The target is an acetyltransferase from Actinomycetes: MAGATPVNTEPAKADPEDVARKVAAAPGLKLPPPPSYDLQPDGRVANYRMQDMGLQRKLRNRIGQVLYNLIVTHIPFHFIRQGFLRLFGATIGGNSCIMLGTTILDIEFLTVGDNTSIGSRCLLDARAGLYIGNDVTIASDVQIIGGGHDVNHPDFLPVPIPTVVSDYAWIASRAMVLPSLIGRGGVVAAQAVVTKDIGTCEIVGGVPAKVIGKRDPEALKYTGGYRPLFC

The starting design is an 89-residue minibinder: SFDEELKELEREYMDRVREKYRELSGKDPELADEVVMEILEELVEKLLKIAKETDNHFEQMKALRLYARKYNMYAKVRKSYERRRARRS

Predicted complex (target, then binder):
Amino acid sequence: MAGATPVNTEPAKADPEDVARKVAAAPGLKLPPPPSYDLQPDGRVANYRMQDMGLQRKLRNRIGQVLYNLIVTHIPFHFIRQGFLRLFGATIGGNSCIMLGTTILDIEFLTVGDNTSIGSRCLLDARAGLYIGNDVTIASDVQIIGGGHDVNHPDFLPVPIPTVVSDYAWIASRAMVLPSLIGRGGVVAAQAVVTKDIGTCEIVGGVPAKVIGKRDPEALKYTGGYRPLFC
Amino acid sequence: SFDEELKELEREYMDRVREKYRELSGKDPELADEVVMEILEELVEKLLKIAKETDNHFEQMKALRLYARKYNMYAKVRKSYERRRARRS
Repeated sequence: MAGATPVNTEPAKADPEDVARKVAAAPGLKLPPPPSYDLQPDGRVANYRMQDMGLQRKLRNRIGQVLYNLIVTHIPFHFIRQGFLRLFGATIGGNSCIMLGTTILDIEFLTVGDNTSIGSRCLLDARAGLYIGNDVTIASDVQIIGGGHDVNHPDFLPVPIPTVVSDYAWIASRAMVLPSLIGRGGVVAAQAVVTKDIGTCEIVGGVPAKVIGKRDPEALKYTGGYRPLFC
Repeated sequence: SFDEELKELEREYMDRVREKYRELSGKDPELADEVVMEILEELVEKLLKIAKETDNHFEQMKALRLYARKYNMYAKVRKSYERRRARRS
């Protein structure tokens, strides 16, 4: 007869310093309202309620996401795709393109800057806030994963951790980015898995990604942007 | 309640911001930006302190969400202020 493992009764919480640093690095990062819980006296969750926003806004957001991901992302004109995303609350700057087949979770909390190009078949998960800056290049099949969970909490509570991709970052094909701050000019090699923040002009690769080089900061003078029709 | 405390804090500071813009923006727009920037900086510092001090994760995320919104406002005002100063040099 094995004794029960003690239940972790400490509440899951964000790291305020991490969030403040990301907010400072990314003016325009939008954080969603947190979920709410009713707790039992022992600290376990009695009830769980989705984001603290009105039902009409929740329904609008759900419908927009479903329509975009199933239909609109396949329309071969970027101005139609991006017009739809803006209508449903995304912020998308000028001369930017999100290509065919890229899917988005929680459109309202996505911010994309100017002169940024995001390739085909990516996943942009903004459920904890996602900021993609100016002159960013994201290649095809990239996954940017939002949020996290407290794996030691008996109710597996979500811990919303925002993601920031700073100006001039380059994320190569099939990379996976977990919640992190990718610094200005940061480079993520193809198929890398980013588990930690990336410093200014650092080049990372591998699983988990590690620094493999540095980018010349004087190279960060170009204007990005690539808006093909039919892509 | 915590929600009411956050709303009251925001209202207090935003009333000061609106008052200073009303008072100064026609006369001295650079000073208006400077004063408003300082008011907003004080607000965001208070919000971050609240987020660090609460033990409730729900309250923490509400404070951080408000912090993010007000920091974005502060950053816009700072950019305006810096632009006006650059034109004088």

The site centres on a target helix carrying P16, E17, V19, A20, V23 and A24, flanked by loops rich in proline. The binder lays its third helix along this largely nonpolar surface, while its second helix contributes L48 and K52. Every structure and outcome here is a computed prediction, and none comes from an experiment. Each round makes swaps in the reference, the best binder so far, and they carry forward only if they improve on it.

Is a binder with H to M at position 57 and A to L at position 68 worse than the starting design? Yes, it is predicted to be far worse. Binder H57 hydrogen-bonds to the backbone of target A12, and A68 sits against target V23 and L31. The variant has no reliable placement, so its contacts cannot be read. Leucine may crowd the space alanine fills, but either swap could be responsible.

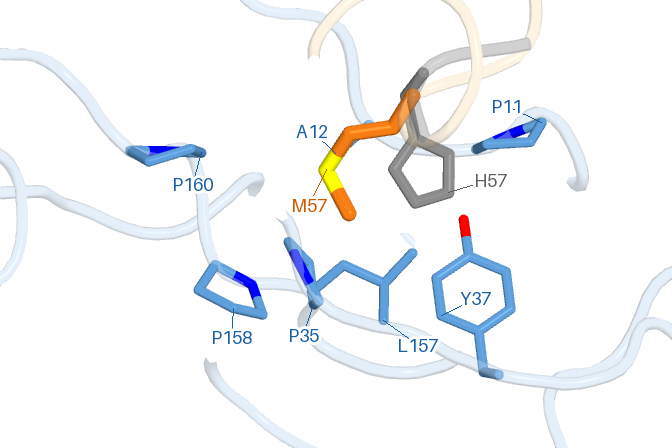
H to M at position 57, with the old side chain gray, the new one orange, and target residues including A12 and Y37 blue. These views use one predicted model apiece and draw its polar contacts as dashes; a bond that most other predictions lack is treated as absent in the text.

K to G at position 52 with F to I at position 58: good idea or bad? Bad, as predicted binding drops. Glycine gives up the salt bridge to target E17 and only grazes target P16. Isoleucine keeps target P34 and P35, trading S36 for Y37. The lost charge pair is a plausible cost, as is glycine's tendency to loosen a helix.

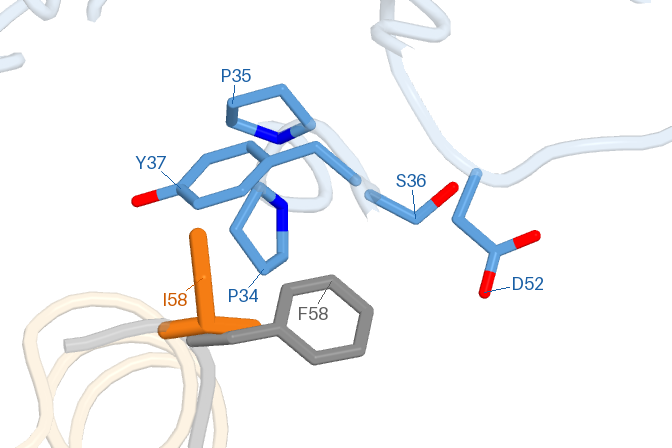
F to I at position 58, beside target P34, P35, S36 and Y37.

Would H to E at position 57 and Y to M at position 67 strengthen the grip? No, the modelled grip weakens. Glutamate exchanges the hydrogen bond to target A12 for one to target Y37, while methionine covers target A20 and V23 as tyrosine does. Binder Q60 also picks up target K13, so the contacts offer no clear explanation.

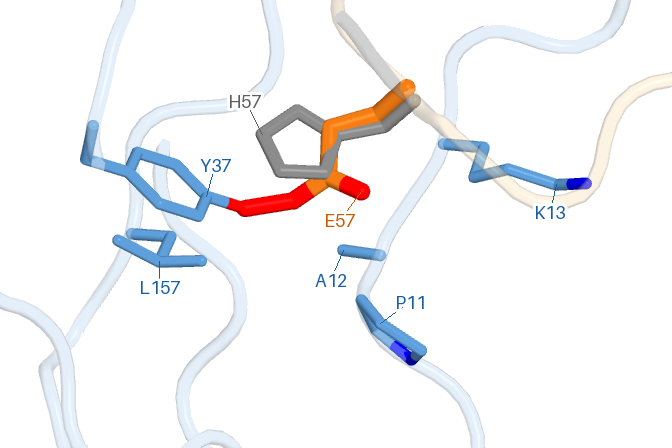
H to E at position 57, near target A12, K13 and Y37.

Does the binder fare worse with L to R at position 48 and R to L at position 65? Yes, predicted binding falls sharply. In the reference, L48 rests on target A20, while R65 lies against target L31 and P33 and hydrogen-bonds to the L31 backbone. Leucine's side chain cannot make that bond, but with no dependable model of this complex, the cause stays open.

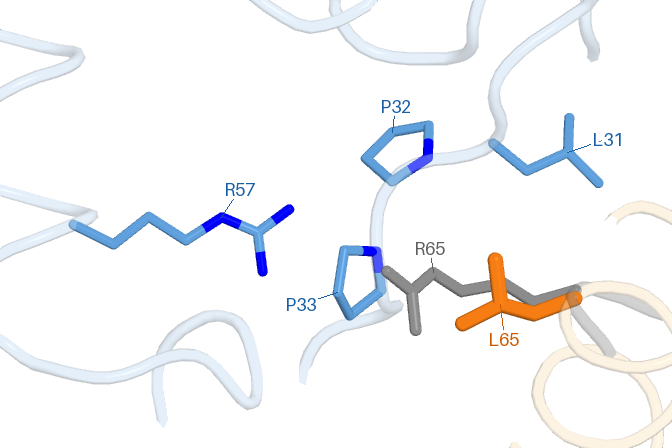
R to L at position 65, with target L31, P32, P33 and R57.

What about L to R at position 48 again, now with F to L at position 58: good or bad? Neither, really, as computed binding holds steady. R48 keeps target A20 and adds a salt bridge to target E17, while L58 retains only target P34 and binder K52 leaves target P16. Gains and losses may cancel. Arginine seems tolerable at 48, which casts suspicion on the leucine at 65 in the previous round. The starting design remains the reference.

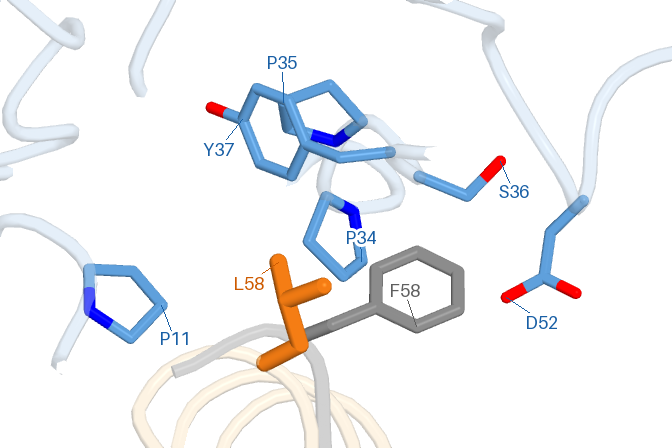
F to L at position 58, alongside target P34, P35 and S36.

Would M to Q at position 61 and N to H at position 72 tighten the hold? Yes, predicted binding strengthens, and both swaps enter the reference. Glutamine keeps target P34 and P160 but releases A14, and binder K62 leaves target P34. Histidine still leans on target P27, and its hydrogen bond goes to that proline's backbone, where asparagine's goes to target G28. These polar side chains may suit the exposed loops better, though neither can be credited alone.

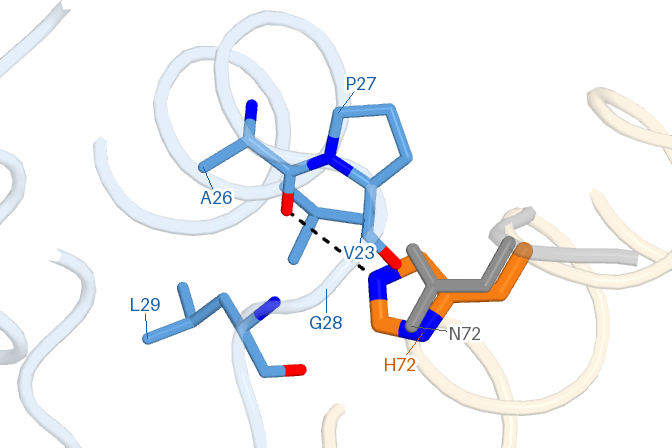
N to H at position 72, by target P27, G28 and L29.

Is the variant with L to I at position 48 and Q to K at position 60 worse than this new reference? Yes, it is expected to bind less well. Isoleucine only skims target P16 and A20, where leucine makes firm contact. Lysine touches target K13, A14 and P16 but loses glutamine's hydrogen bond to the A14 backbone. Placing a positive charge beside target K13 may add to the cost.

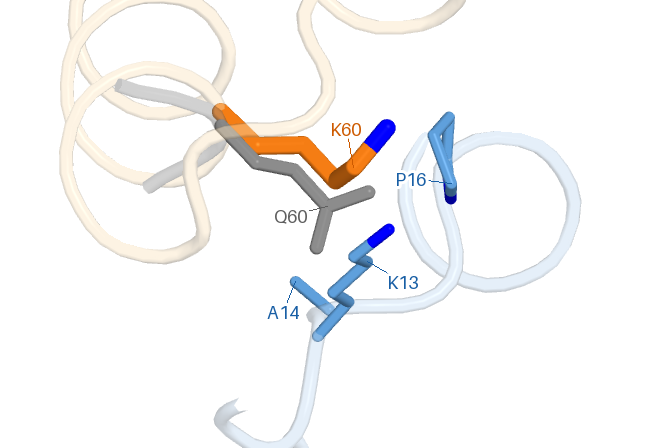
Q to K at position 60, facing target K13, A14 and P16.

H to V at position 57 with L to I at position 64: a help or a hindrance? A hindrance, since computed affinity drops. Valine loses the hydrogen bond to target A12 and hardly reaches target K13. Isoleucine meets target P16 and V19 just as leucine does. Both newcomers branch close to the backbone, which helices tend to dislike, so shape may matter alongside the missing bond.

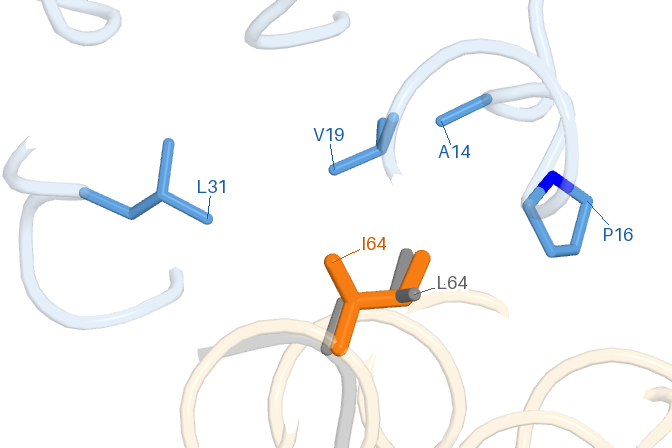
L to I at position 64, among target A14, P16, V19 and L31.

Would A to L at position 51 and L to Y at position 64 improve the grip? No, the predicted grip is much weaker. In the reference, A51 just brushes target P16, and L64 nestles against target P16 and V19. The variant finds no convincing position on the target. Enlarging two side chains beside the same proline may leave too little room for the helices to meet.

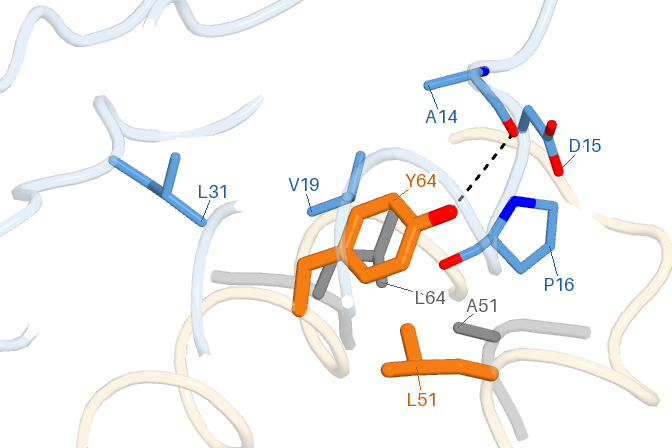
L to Y at position 64 and A to L at position 51, around target P16 and V19.

Is binding worse when A to L at position 51 comes with R to F at position 65? Yes, far worse in the prediction. Leucine now presses on target P16. Phenylalanine lies along target P32, P33 and P34 but loses both the packing and the hydrogen bond at target L31. Binder L48, K52 and H72 also lose their packing against target A20, P16 and P27, respectively. Such scattered losses suggest that the whole binder shifts, perhaps wedged outward at 51.

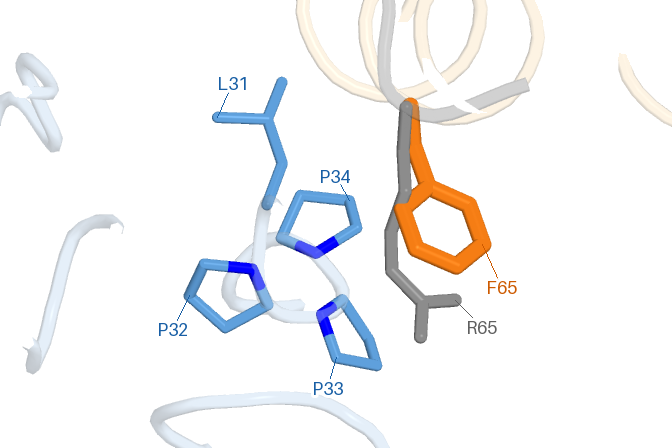
R to F at position 65, along target L31 through P34.

R to K at position 65 with Y to Q at position 67: good or bad for binding? Bad, with a large fall in predicted affinity. Lysine preserves the hydrogen bond to target L31 but not arginine's packing against L31 and P33. Glutamine scarcely meets target A20 and V23, which tyrosine covers. Keeping the bond apparently cannot make up for uncovering these nonpolar patches.

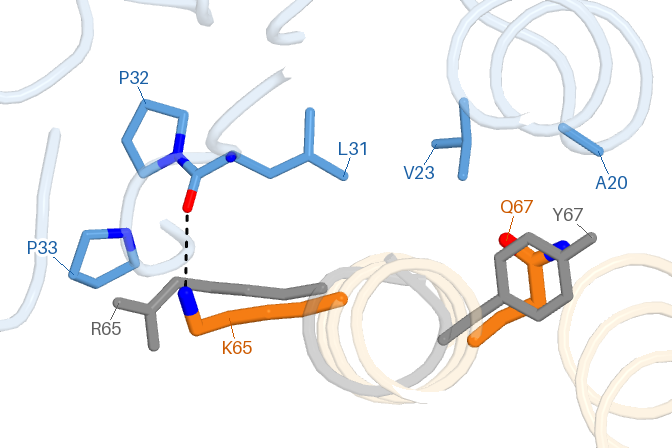
R to K at position 65 and Y to Q at position 67, with target A20, V23, L31 and P33.

Would H to A at position 57 and F to Q at position 58 strengthen binding? Yes, it is predicted to improve, and both swaps carry forward. Alanine gives up the bond to target A12 but tucks against target P11 and K13. Phenylalanine, which in the outgoing reference touches target S36, Y37 and L39, yields to a glutamine that keeps Y37 and hydrogen-bonds to the backbone of target P35. Binder Q61 gains a bond to the backbone of target P32, and binder K62 and R65 add packing nearby. Smaller side chains may let the helix settle against the loop.

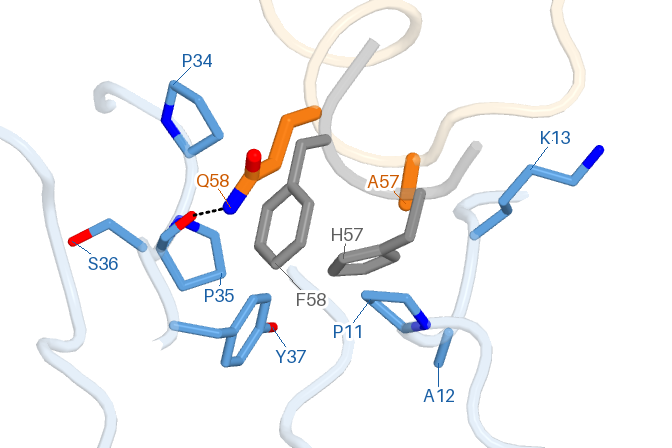
F to Q at position 58 and H to A at position 57, near target P11, K13, P35 and Y37.

Is a variant with E to K at position 53 and A to S at position 75 a poorer binder? No, it is predicted to be about equivalent, and the reference stands. Neither side chain at 53 has lasting contact with the target, which may explain why reversing the charge matters little. Serine sits against target P27 more fully than alanine, without evident benefit.

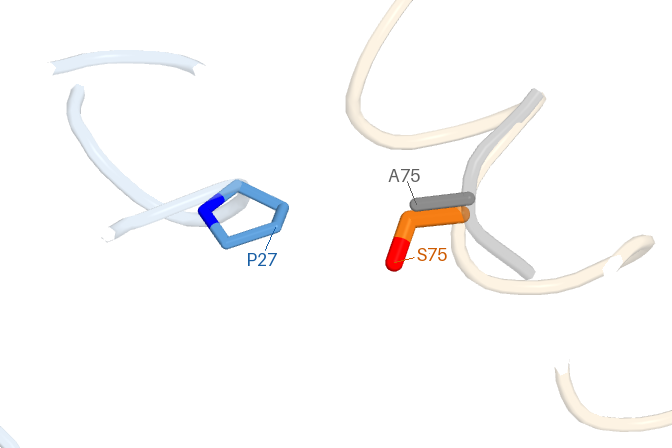
A to S at position 75, next to target P27.

A to L at position 57 with Q to F at position 58: gain or loss? Neither, as modelled binding stays level, so the swaps are not kept. Leucine reaches target A12, K13, A14 and V159, and binder D55 gains a salt bridge to target K13. Phenylalanine rests on target P35 and Y37, but the hydrogen bonds from binder positions 58 and 61 to the target backbone disappear. The new contacts may simply offset the lost ones.

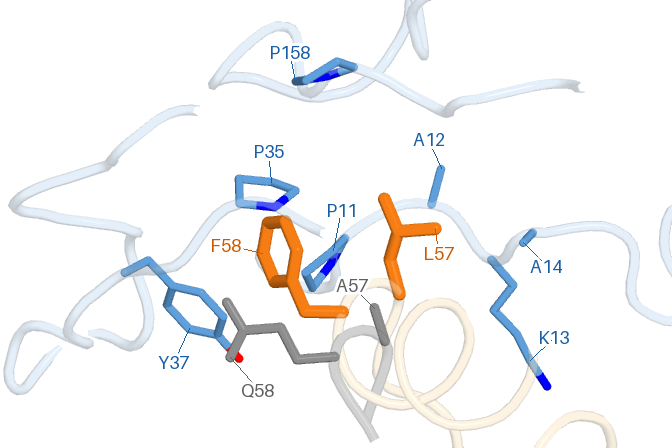
A to L at position 57 and Q to F at position 58, beside target A12, K13, P35 and Y37.

Would K to M at position 52 and R to I at position 65 give a firmer hold? No, the computed hold weakens. Methionine keeps target P16 but loses E17 and its salt bridge. Isoleucine keeps target L31, P32 and P33 without the backbone hydrogen bond, and binder Q58 slips off target Y37. Both swaps remove a polar interaction and add no new partner, which probably contributes.

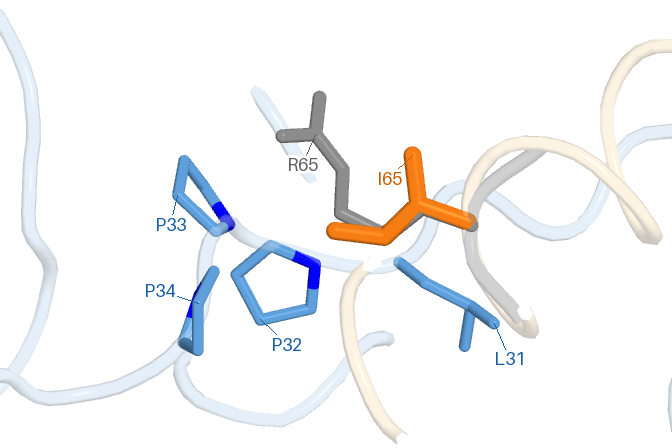
R to I at position 65, against target L31, P32 and P33.

Is the binder worse off with Q to N at position 60 and R to Y at position 65? No, it is predicted to bind better, and it becomes the reference. The shorter asparagine keeps target K13 and the bond to the backbone of target A14. Tyrosine loses arginine's hydrogen bond but spans target L31 through P34, and it removes a positive charge near target R57. Binder L64 and Y71 gain target A14 and P27, respectively, while binder Q61, K62 and A68 shed some contact. Aromatic rings stack well on prolines, which may help here. Phenylalanine's earlier setback comes with a different partner swap, so the ring's own contribution remains uncertain.

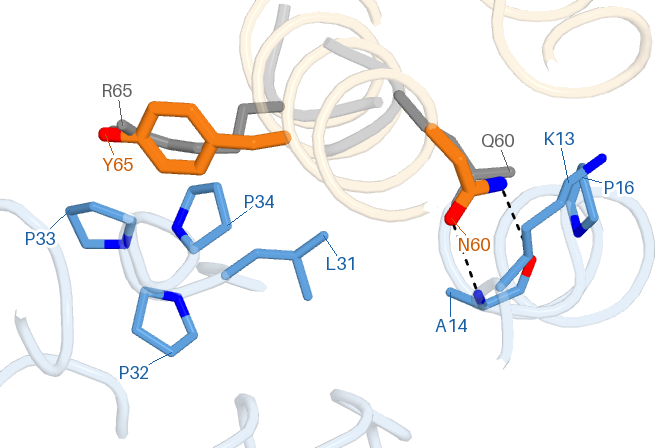
R to Y at position 65 and Q to N at position 60, with target K13, A14 and L31 through P34.

Q to Y at position 58 with Y to L at position 71: good idea or bad? Bad, as predicted binding drops steeply. In this reference, Q58 hydrogen-bonds to the backbone of target Y37, and Y71 bridges target V23, A24 and P27. No trustworthy arrangement emerges for the variant. Since an aromatic ring is tolerated at 58 in other designs, losing the broad ring at 71 is the likelier cause.

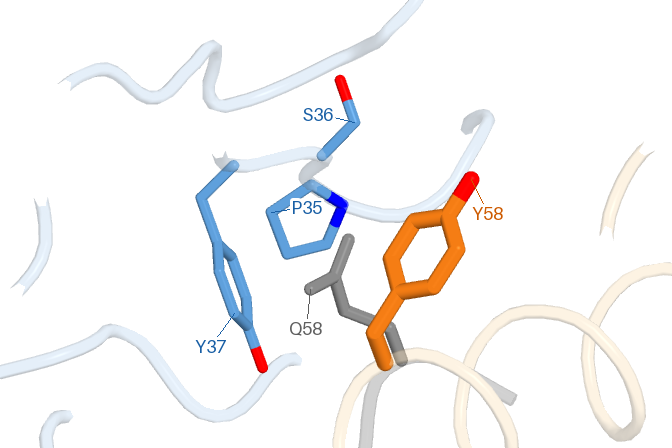
Q to Y at position 58, by target P35, S36 and Y37.

Would N to E at position 60 and H to N at position 72 strengthen the grip? No, it is predicted to weaken. Glutamate keeps the bond to target A14 and even forms a salt bridge with target K13. Asparagine bonds to the backbone of target L29 and abandons P27. Binder Y71 also loses target P27, and L64 loses target A14, although A68 regains target V23. An exposed salt bridge may be worth less than the packing surrendered.

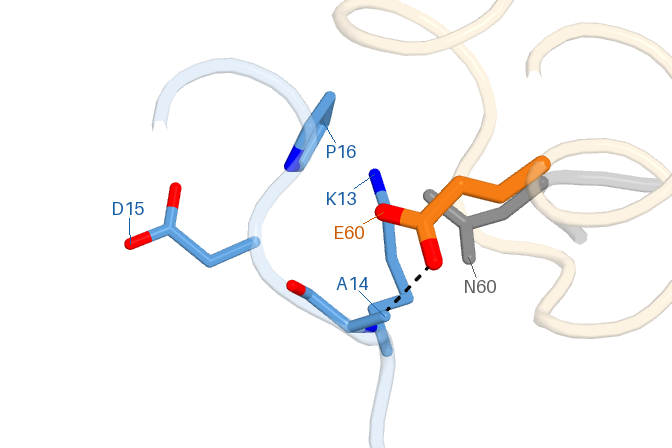
N to E at position 60, near target K13, A14 and P16.

The best design overall is predicted to bind far better than the start, with a confidently modelled interface: SFDEELKELEREYMDRVREKYRELSGKDPELADEVVMEILEELVEKLLKIAKETDNAQENQKALYLYARKYHMYAKVRKSYERRRARRS

It carries H to A at position 57, F to Q at 58, Q to N at 60, M to Q at 61, R to Y at 65 and N to H at 72, all in the third helix.

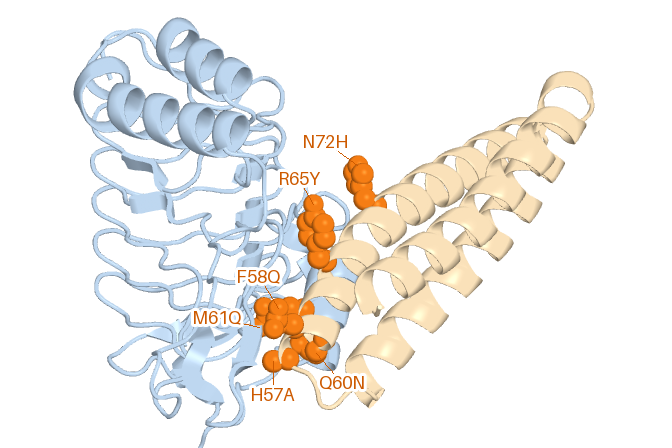
The final complex, with the target pale blue, the binder pale orange, and side chains that differ from the start as orange spheres.

So what does this target want from a binder? The predictions favor a nonpolar face against its helix, built from binder L48, L64, Y67 and Y71, with small alanines at 51 and 68 and a lysine at 52 to pair with target E17. Along the target's loops they favor largely uncharged side chains that pack while hydrogen-bonding to the backbone: glutamine at 58, asparagine at 60 and histidine at 72. Alanine at 57 and glutamine at 61 fit alongside these, and tyrosine at 65 covers target L31 and the prolines that follow. There is some latitude, since leucine at 57 with phenylalanine at 58 does about as well, and positions 53 and 75 appear tolerant.

The predictions disfavor designs that add bulk at 51, 64 or 68, replace the rings at 67 or 71, remove the lysine at 52, charge position 60, or put leucine or isoleucine at 65. Because the swaps come in pairs, each of these preferences is an inference. Taken together, they favor a close fit along the whole site over an extra salt bridge at its edge.